A nanobody against an actinomycete acyl carrier protein

The target, an acyl carrier protein from Actinomycetes: MNKTDVVAVIIEELGARGCHLSGADLESDLIGAGMNSVNLVRVLSSLENRFDIEFDSSGFFTRPVTIARLEAEITSRVG

The starting nanobody: QVQLVESGGGLVQPGGSLRLSCAASGFTISNYAVAWFRQAPGKEREGVSWLLVSEGFATYVDSVKDRFTISRHNANNTVYLQMNMLKPEDTAIYYCAADNDLSAPLYNGDYAYWGQGTQVTVSS

Modelled complex:
Amino acid sequence: MNKTDVVAVIIEELGARGCHLSGADLESDLIGAGMNSVNLVRVLSSLENRFDIEFDSSGFFTRPVTIARLEAEITSRVG
Amino acid sequence: QVQLVESGGGLVQPGGSLRLSCAASGFTISNYAVAWFRQAPGKEREGVSWLLVSEGFATYVDSVKDRFTISRHNANNTVYLQMNMLKPEDTAIYYCAADNDLSAPLYNGDYAYWGQGTQVTVSS
Repeated sequence: MNKTDVVAVIIEELGARGCHLSGADLESDLIGAGMNSVNLVRVLSSLENRFDIEFDSSGFFTRPVTIARLEAEITSRVG
Repeated sequence: QVQLVESGGGLVQPGGSLRLSCAASGFTISNYAVAWFRQAPGKEREGVSWLLVSEGFATYVDSVKDRFTISRHNANNTVYLQMNMLKPEDTAIYYCAADNDLSAPLYNGDYAYWGQGTQVTVSS
């Protein structure tokens, strides 16, 4: 699965929870873009299921969560 | 009306352990995000750990990863910070903070409610 496909899935999952972003918004802080922490954690769970991965939660909210960051973390874990 | 009270601080030798408590009153902790911050003398307050209580989702800064564990006990309306393998650089006043609008992750210190702090001193 390539980078563009991963980004598309992330955007789909955000949109399912009312956060409507595009490929132009890869560096937007998702909390600042209309996500709250509960919804974002639920997006993470959905992404773990869809990609069959496990995020490293230990440092996750120590810096902004963006689409670009999620893509990079997913890509590094899918092997 | 909302109160957070920290306890469990003290003096401990390097390598020792302490468990801090953040007891909440005036609200139900499970609807909140709870964070621990610390401030050493002459330094800015820094985030340590964060818990989204309803989801059980925890975050830690790198300097405490694998040594500290944040947890919840909903029956006691309390969040704990278990601190193991303590080092002199962990010496600080530790504060708990809570946020009910869920927009204050650990990298943002703008929390609605703060405790008064508990001193942790790690010294030989």

The site combined the target's helical residues S37, V38, V41, R42 and L44 with a loop running from D56 to P64. The nanobody's CDR2 lay across both, CDR3 reached the target's D29, S37 and F61, and framework residues Y60 and K65 bonded to the loop. Numbering is sequential along each chain. All structures and binding outcomes here were computed, and none was measured. Each variant was compared with the parent sequence, the best design up to that point.

The first variant, L102Y with S103T in CDR3, ranked better and became the parent sequence. Y102 kept leucine's backbone hydrogen bonds to the target's S37 and its contact with V38, and also reached N36. T103, like serine, only grazed the target's I31. The broader tyrosine ring may have supplied the gain, though it was not tested alone.

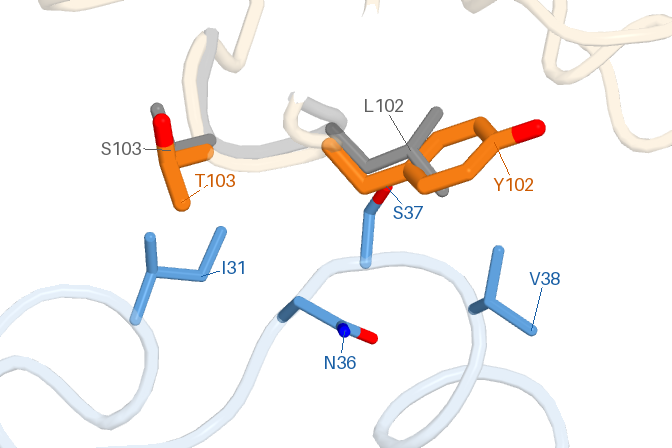
L102Y and S103T beside the target's I31, N36, S37 and V38, with old side chains gray, new ones orange and target residues blue. The close-ups each come from a single predicted structure, whose polar contacts are dashed; the description keeps to bonds found in a majority of the models.

E55D in CDR2 with L106F in CDR3 ranked far worse, and the complex could not be modelled reliably. E55 had formed a salt bridge with the target's R42, and L106 a backbone hydrogen bond with its F61. Aspartate has a shorter reach, while phenylalanine's bulk may have disturbed the backbone pairing.

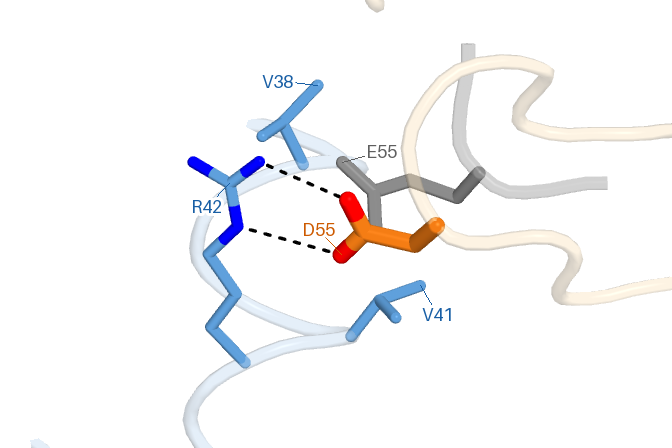
E55D with the target's V38, V41 and R42.

Combining E55L and T59G in CDR2 also ranked far worse, leaving the placement uncertain. Leucine gave up the salt bridge. Glycine removed a side chain that had touched the target's G59 and F61 and hydrogen-bonded to the F61 backbone, and it may also have loosened the strand.

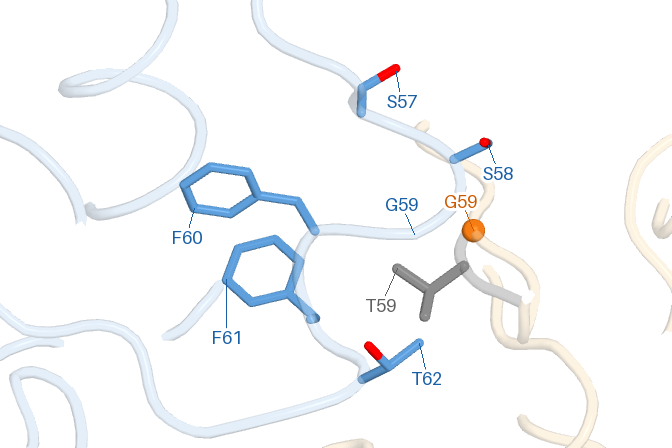
T59G with target residues S57 to T62.

T59I with Y107E in CDR3 ranked far below the parent sequence and gave no dependable structure. Isoleucine is branched like threonine but lacks its hydroxyl. Y107 had hydrogen-bonded to the target's D29 and lain along F61 to P64, so glutamate would trade that ring for a negative charge near an aspartate.

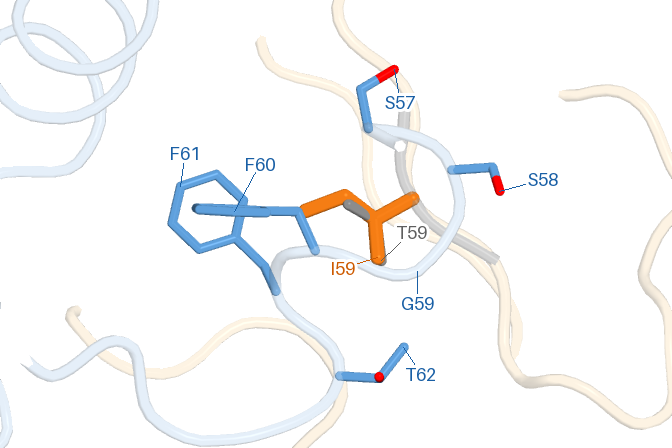
T59I, overlaid on the parent's pose, with target residues S57 to T62.

The CDR2 replacements W50Y and E55M ranked better, and both were carried forward. Tryptophan had rested against the target's S37 and F61; tyrosine kept the F61 contact and hydrogen-bonded to S37. Methionine exchanged the R42 salt bridge for contact with the target's V38 and V41, a nonpolar patch suited to its flexible chain. The salt bridge was thus dispensable here, although either replacement could have driven the gain.

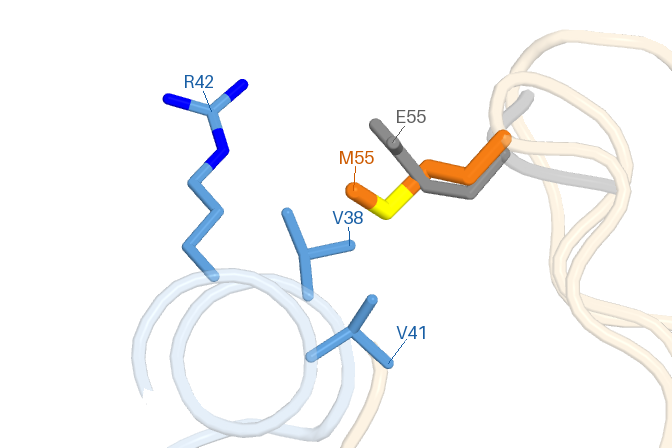
E55M with the target's V38, V41 and R42.

With Y50K and Y107W, the variant ranked far worse and had no reliable placement. Lysine would put a charge where a ring had met the target's F61. Tryptophan kept position 107 aromatic but was larger and lacked the hydroxyl suited to the target's D29.

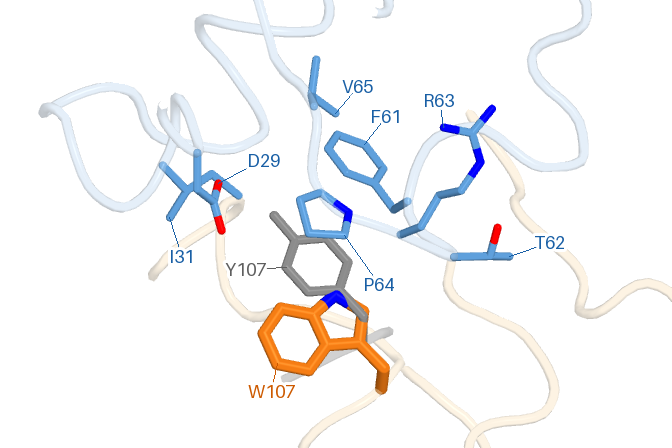
Y107W, overlaid on the parent's pose, with the target's D29, I31 and F61 to V65.

F57Y in CDR2 with T103A ranked far worse, again without a trustworthy complex. The nanobody's F57 had nestled among the target's V41, L44, S57, F60 and F61, a largely hydrophobic pocket where an added hydroxyl could be costly to bury. T103 had been peripheral, which makes F57Y the likelier cause.

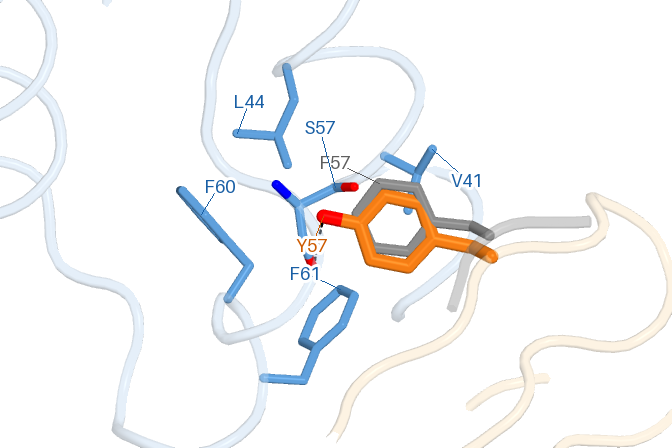
F57Y among the target's V41, L44, S57, F60 and F61.

Pairing F57L with Y102K ranked far worse too, and the binding mode was unresolved. Leucine is hydrophobic but would probably fill the pocket less fully. Lysine could in principle keep the backbone bonds to the target's S37, but offered no ring to cover N36 and V38.

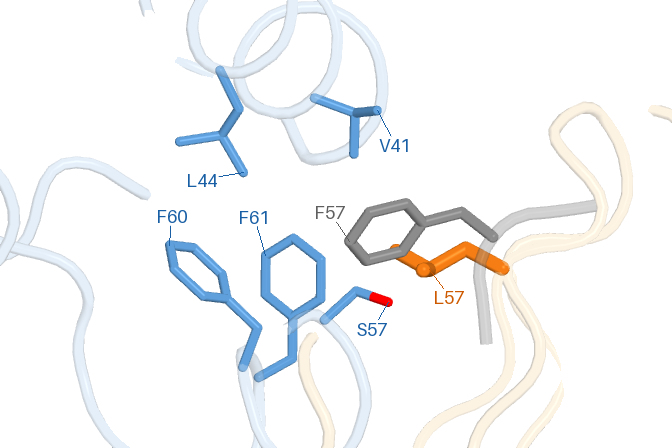
F57L among the target's V41, L44, S57, F60 and F61.

A58P in CDR2 and P105D in CDR3 ranked far worse, with no credible docking. A58 had only brushed the target's S57 and S58, but proline could distort the strand between the nanobody's F57 and T59. Aspartate would place a charge where P105 had lain against the target's hydrophobic I31 and F61.

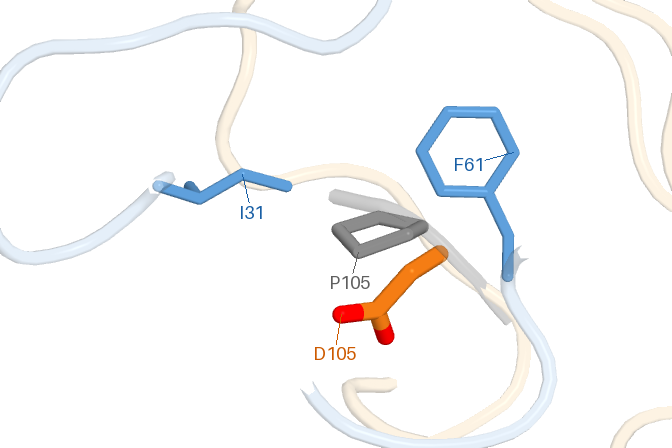
P105D, overlaid on the parent's pose, with the target's I31 and F61.

L52I in CDR2 with D101Q in CDR3 ranked better, giving a new parent sequence. Isoleucine kept leucine's contacts with the target's S37 and V38 but lost V41. Glutamine, like aspartate, scarcely reached the target's N36. Elsewhere, Y50, T103 and Y107 settled against the target's S37, I31 and D29, respectively, while Y102 lost a hydrogen bond to S37. The replaced residues' own contacts did not explain the gain, which may reflect this small resettling.

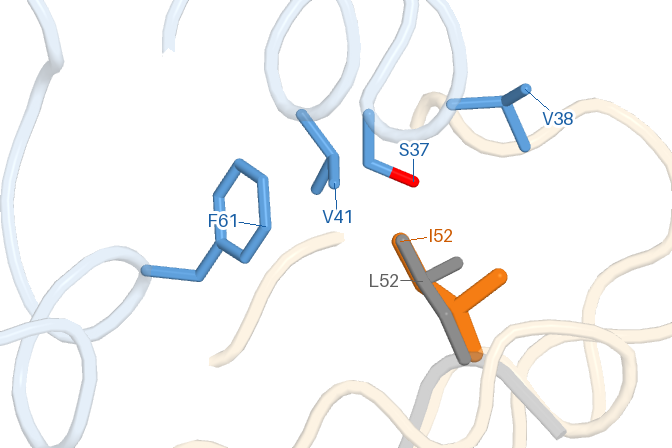
L52I with the target's S37, V38, V41 and F61.

The variant carrying F57I and Y107M ranked far worse and could not be placed with confidence. Both replacements stayed hydrophobic but removed flat rings, one from the pocket beside the target's F60 and one from its F61 to P64 stretch. Methionine also lacked a hydroxyl for D29.

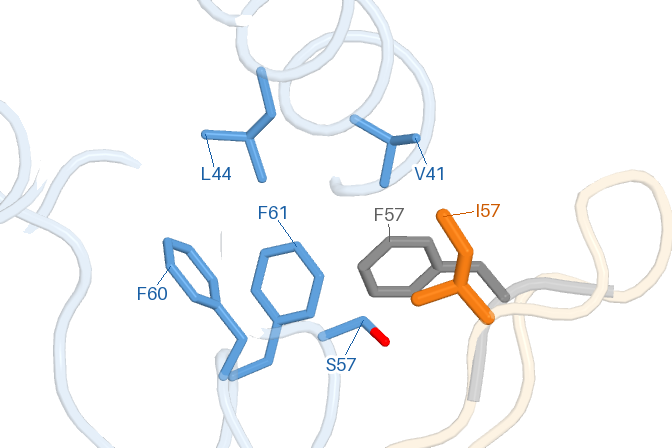
F57I among the target's V41, L44, S57, F60 and F61.

I52L with L106W ranked far worse. The restored leucine regained the target's V41. W106 touched the target's I31 but lost leucine's contact with T62 and the backbone bond to F61, and the nanobody's F57 lost contact with the target's F60. Since earlier parents had carried L52, the bulky tryptophan was the likelier source of disruption.

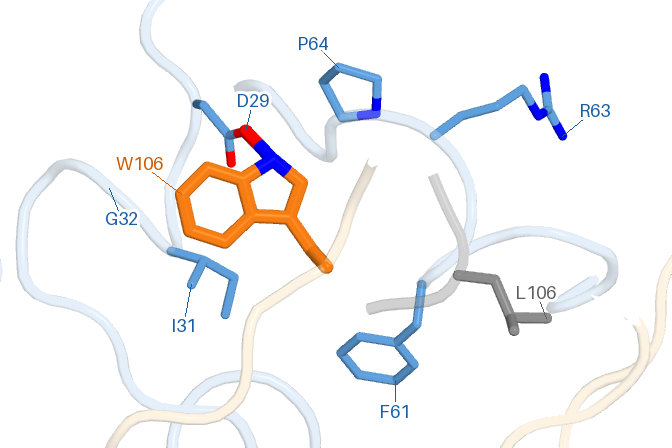
L106W, with the parent overlaid on the new pose, beside the target's D29, I31, G32, F61, R63 and P64.

Together, I52A and Y102W ranked far worse and left the complex ill-defined. Both positions had touched the target's V38. Alanine may have left a gap there, while tryptophan may have been too large to sit beside N36 and preserve the backbone bond to S37.

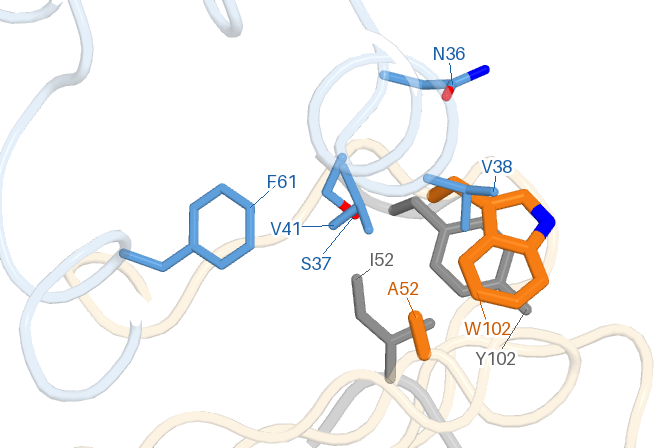
Y102W and I52A with the target's N36, S37, V38, V41 and F61.

Y50W with I52S fell far behind the parent sequence in rank, with no reliable orientation. Tryptophan gave up the hydroxyl that bonded to the target's S37, but the starting design had accommodated it. Suspicion therefore falls more on serine, small and polar where isoleucine had covered the target's V38.

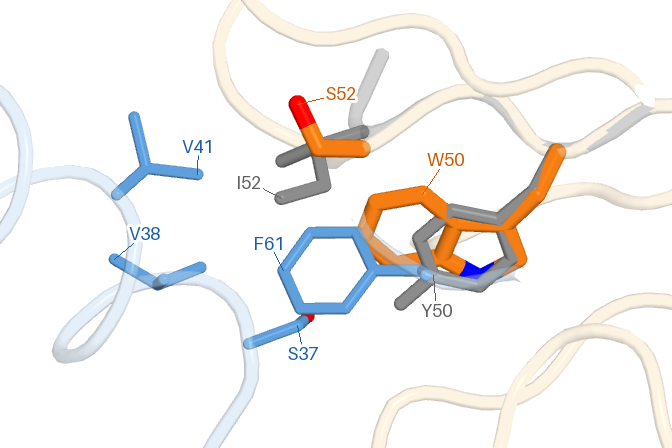
I52S and Y50W, overlaid on the parent's pose, with the target's S37, V38, V41 and F61.

M55E with Y107F ranked far worse. Glutamate recovered the salt bridge to the target's R42 but lost methionine's contacts with V38 and V41. Phenylalanine still lay along the target's F61 to P64 but no longer bonded to or touched D29. The ring and salt bridge apparently could not offset these losses.

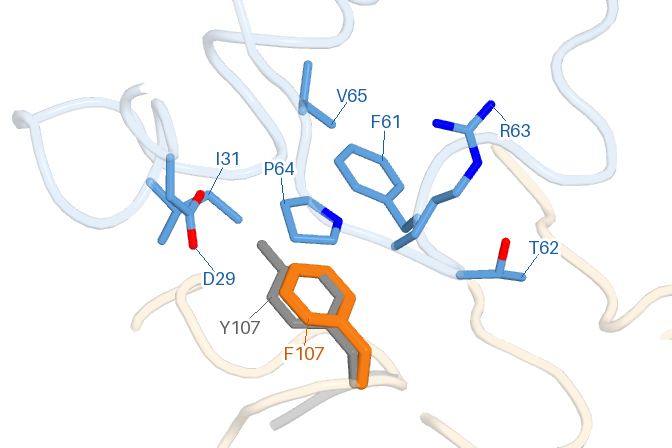
Y107F with the target's D29, I31 and F61 to V65.

Introducing M55R and L106D ranked far worse and yielded no convincing complex. Arginine would bring a positive charge near the target's R42 in place of methionine's contact with the valines. Aspartate would substitute a charge for the leucine that had leaned on the target's T62.

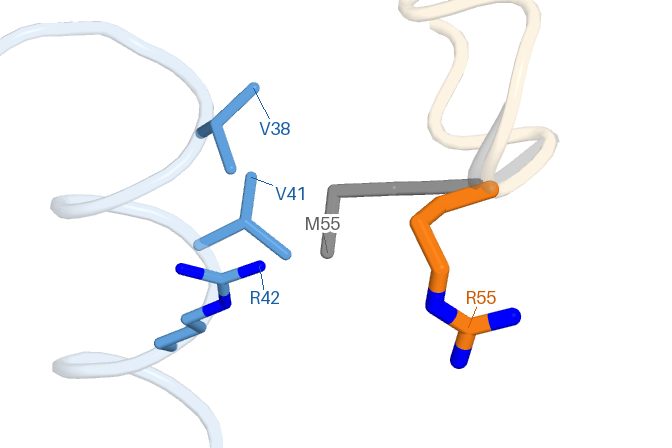
M55R, overlaid on the parent's pose, with the target's V38, V41 and R42.

Y102R with P105E ranked far worse. Arginine maintained backbone bonding to the target's S37 and contact with V38, but lost N36. Glutamate kept the target's I31, lost F61 and came close to D29, where like charges probably repelled. The nanobody's Y107 also lost its packing against D29.

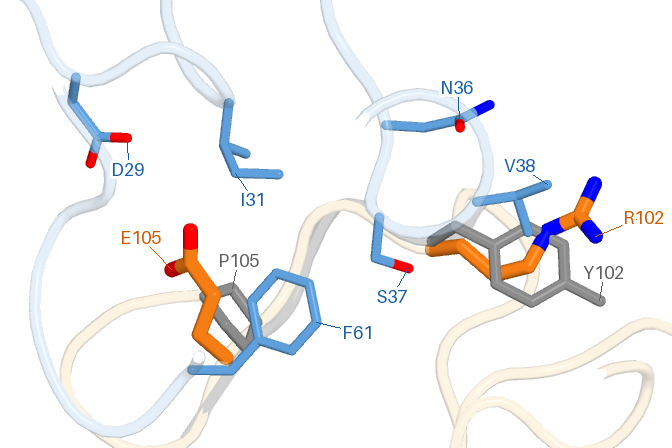
Y102R and P105E with the target's D29, I31, N36, S37, V38 and F61.

The best design was the L52I and D101Q variant, which also carried W50Y, E55M, L102Y and S103T. It ranked far better than the starting nanobody, and its interface was predicted with confidence.

Its sequence: QVQLVESGGGLVQPGGSLRLSCAASGFTISNYAVAWFRQAPGKEREGVSYLIVSMGFATYVDSVKDRFTISRHNANNTVYLQMNMLKPEDTAIYYCAADNQYTAPLYNGDYAYWGQGTQVTVSS

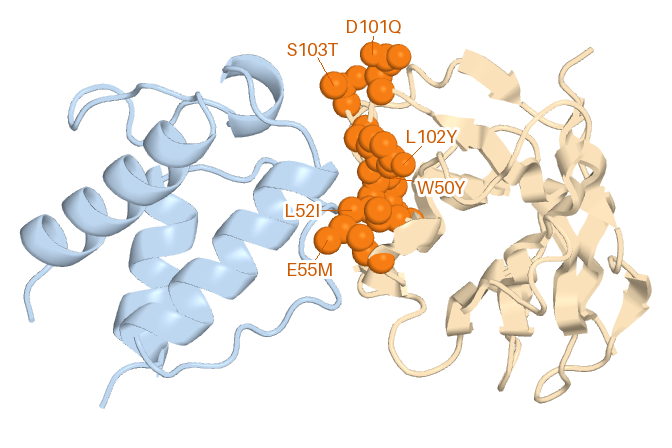
The whole final complex, with the target pale blue, the nanobody pale orange and side chains that differ from the start as orange spheres.

The predictions favored a nanobody that covered the target's hydrophobic surface and secured its edges with hydrogen bonds. In CDR2, that meant phenylalanine at 57 for the pocket, tyrosine at 50 for the target's S37 and F61, isoleucine at 52 and methionine at 55 over its valines, and threonine at 59 for its F61 backbone. In CDR3, they favored tyrosine at 102 and leucine at 106, each pairing with the target's backbone, proline at 105 against its I31 and F61, and tyrosine at 107 to span its loop and reach D29. The framework's Y60 and K65 held the target's S58 and D56 but were never varied.

The predictions disfavored variants with new charges over the nonpolar surface or near the target's D29, small residues at 52, large rings at 106, or any tested substitute at 57, 59 or 107. Because every replacement came with a partner, these preferences are inferences from pairs.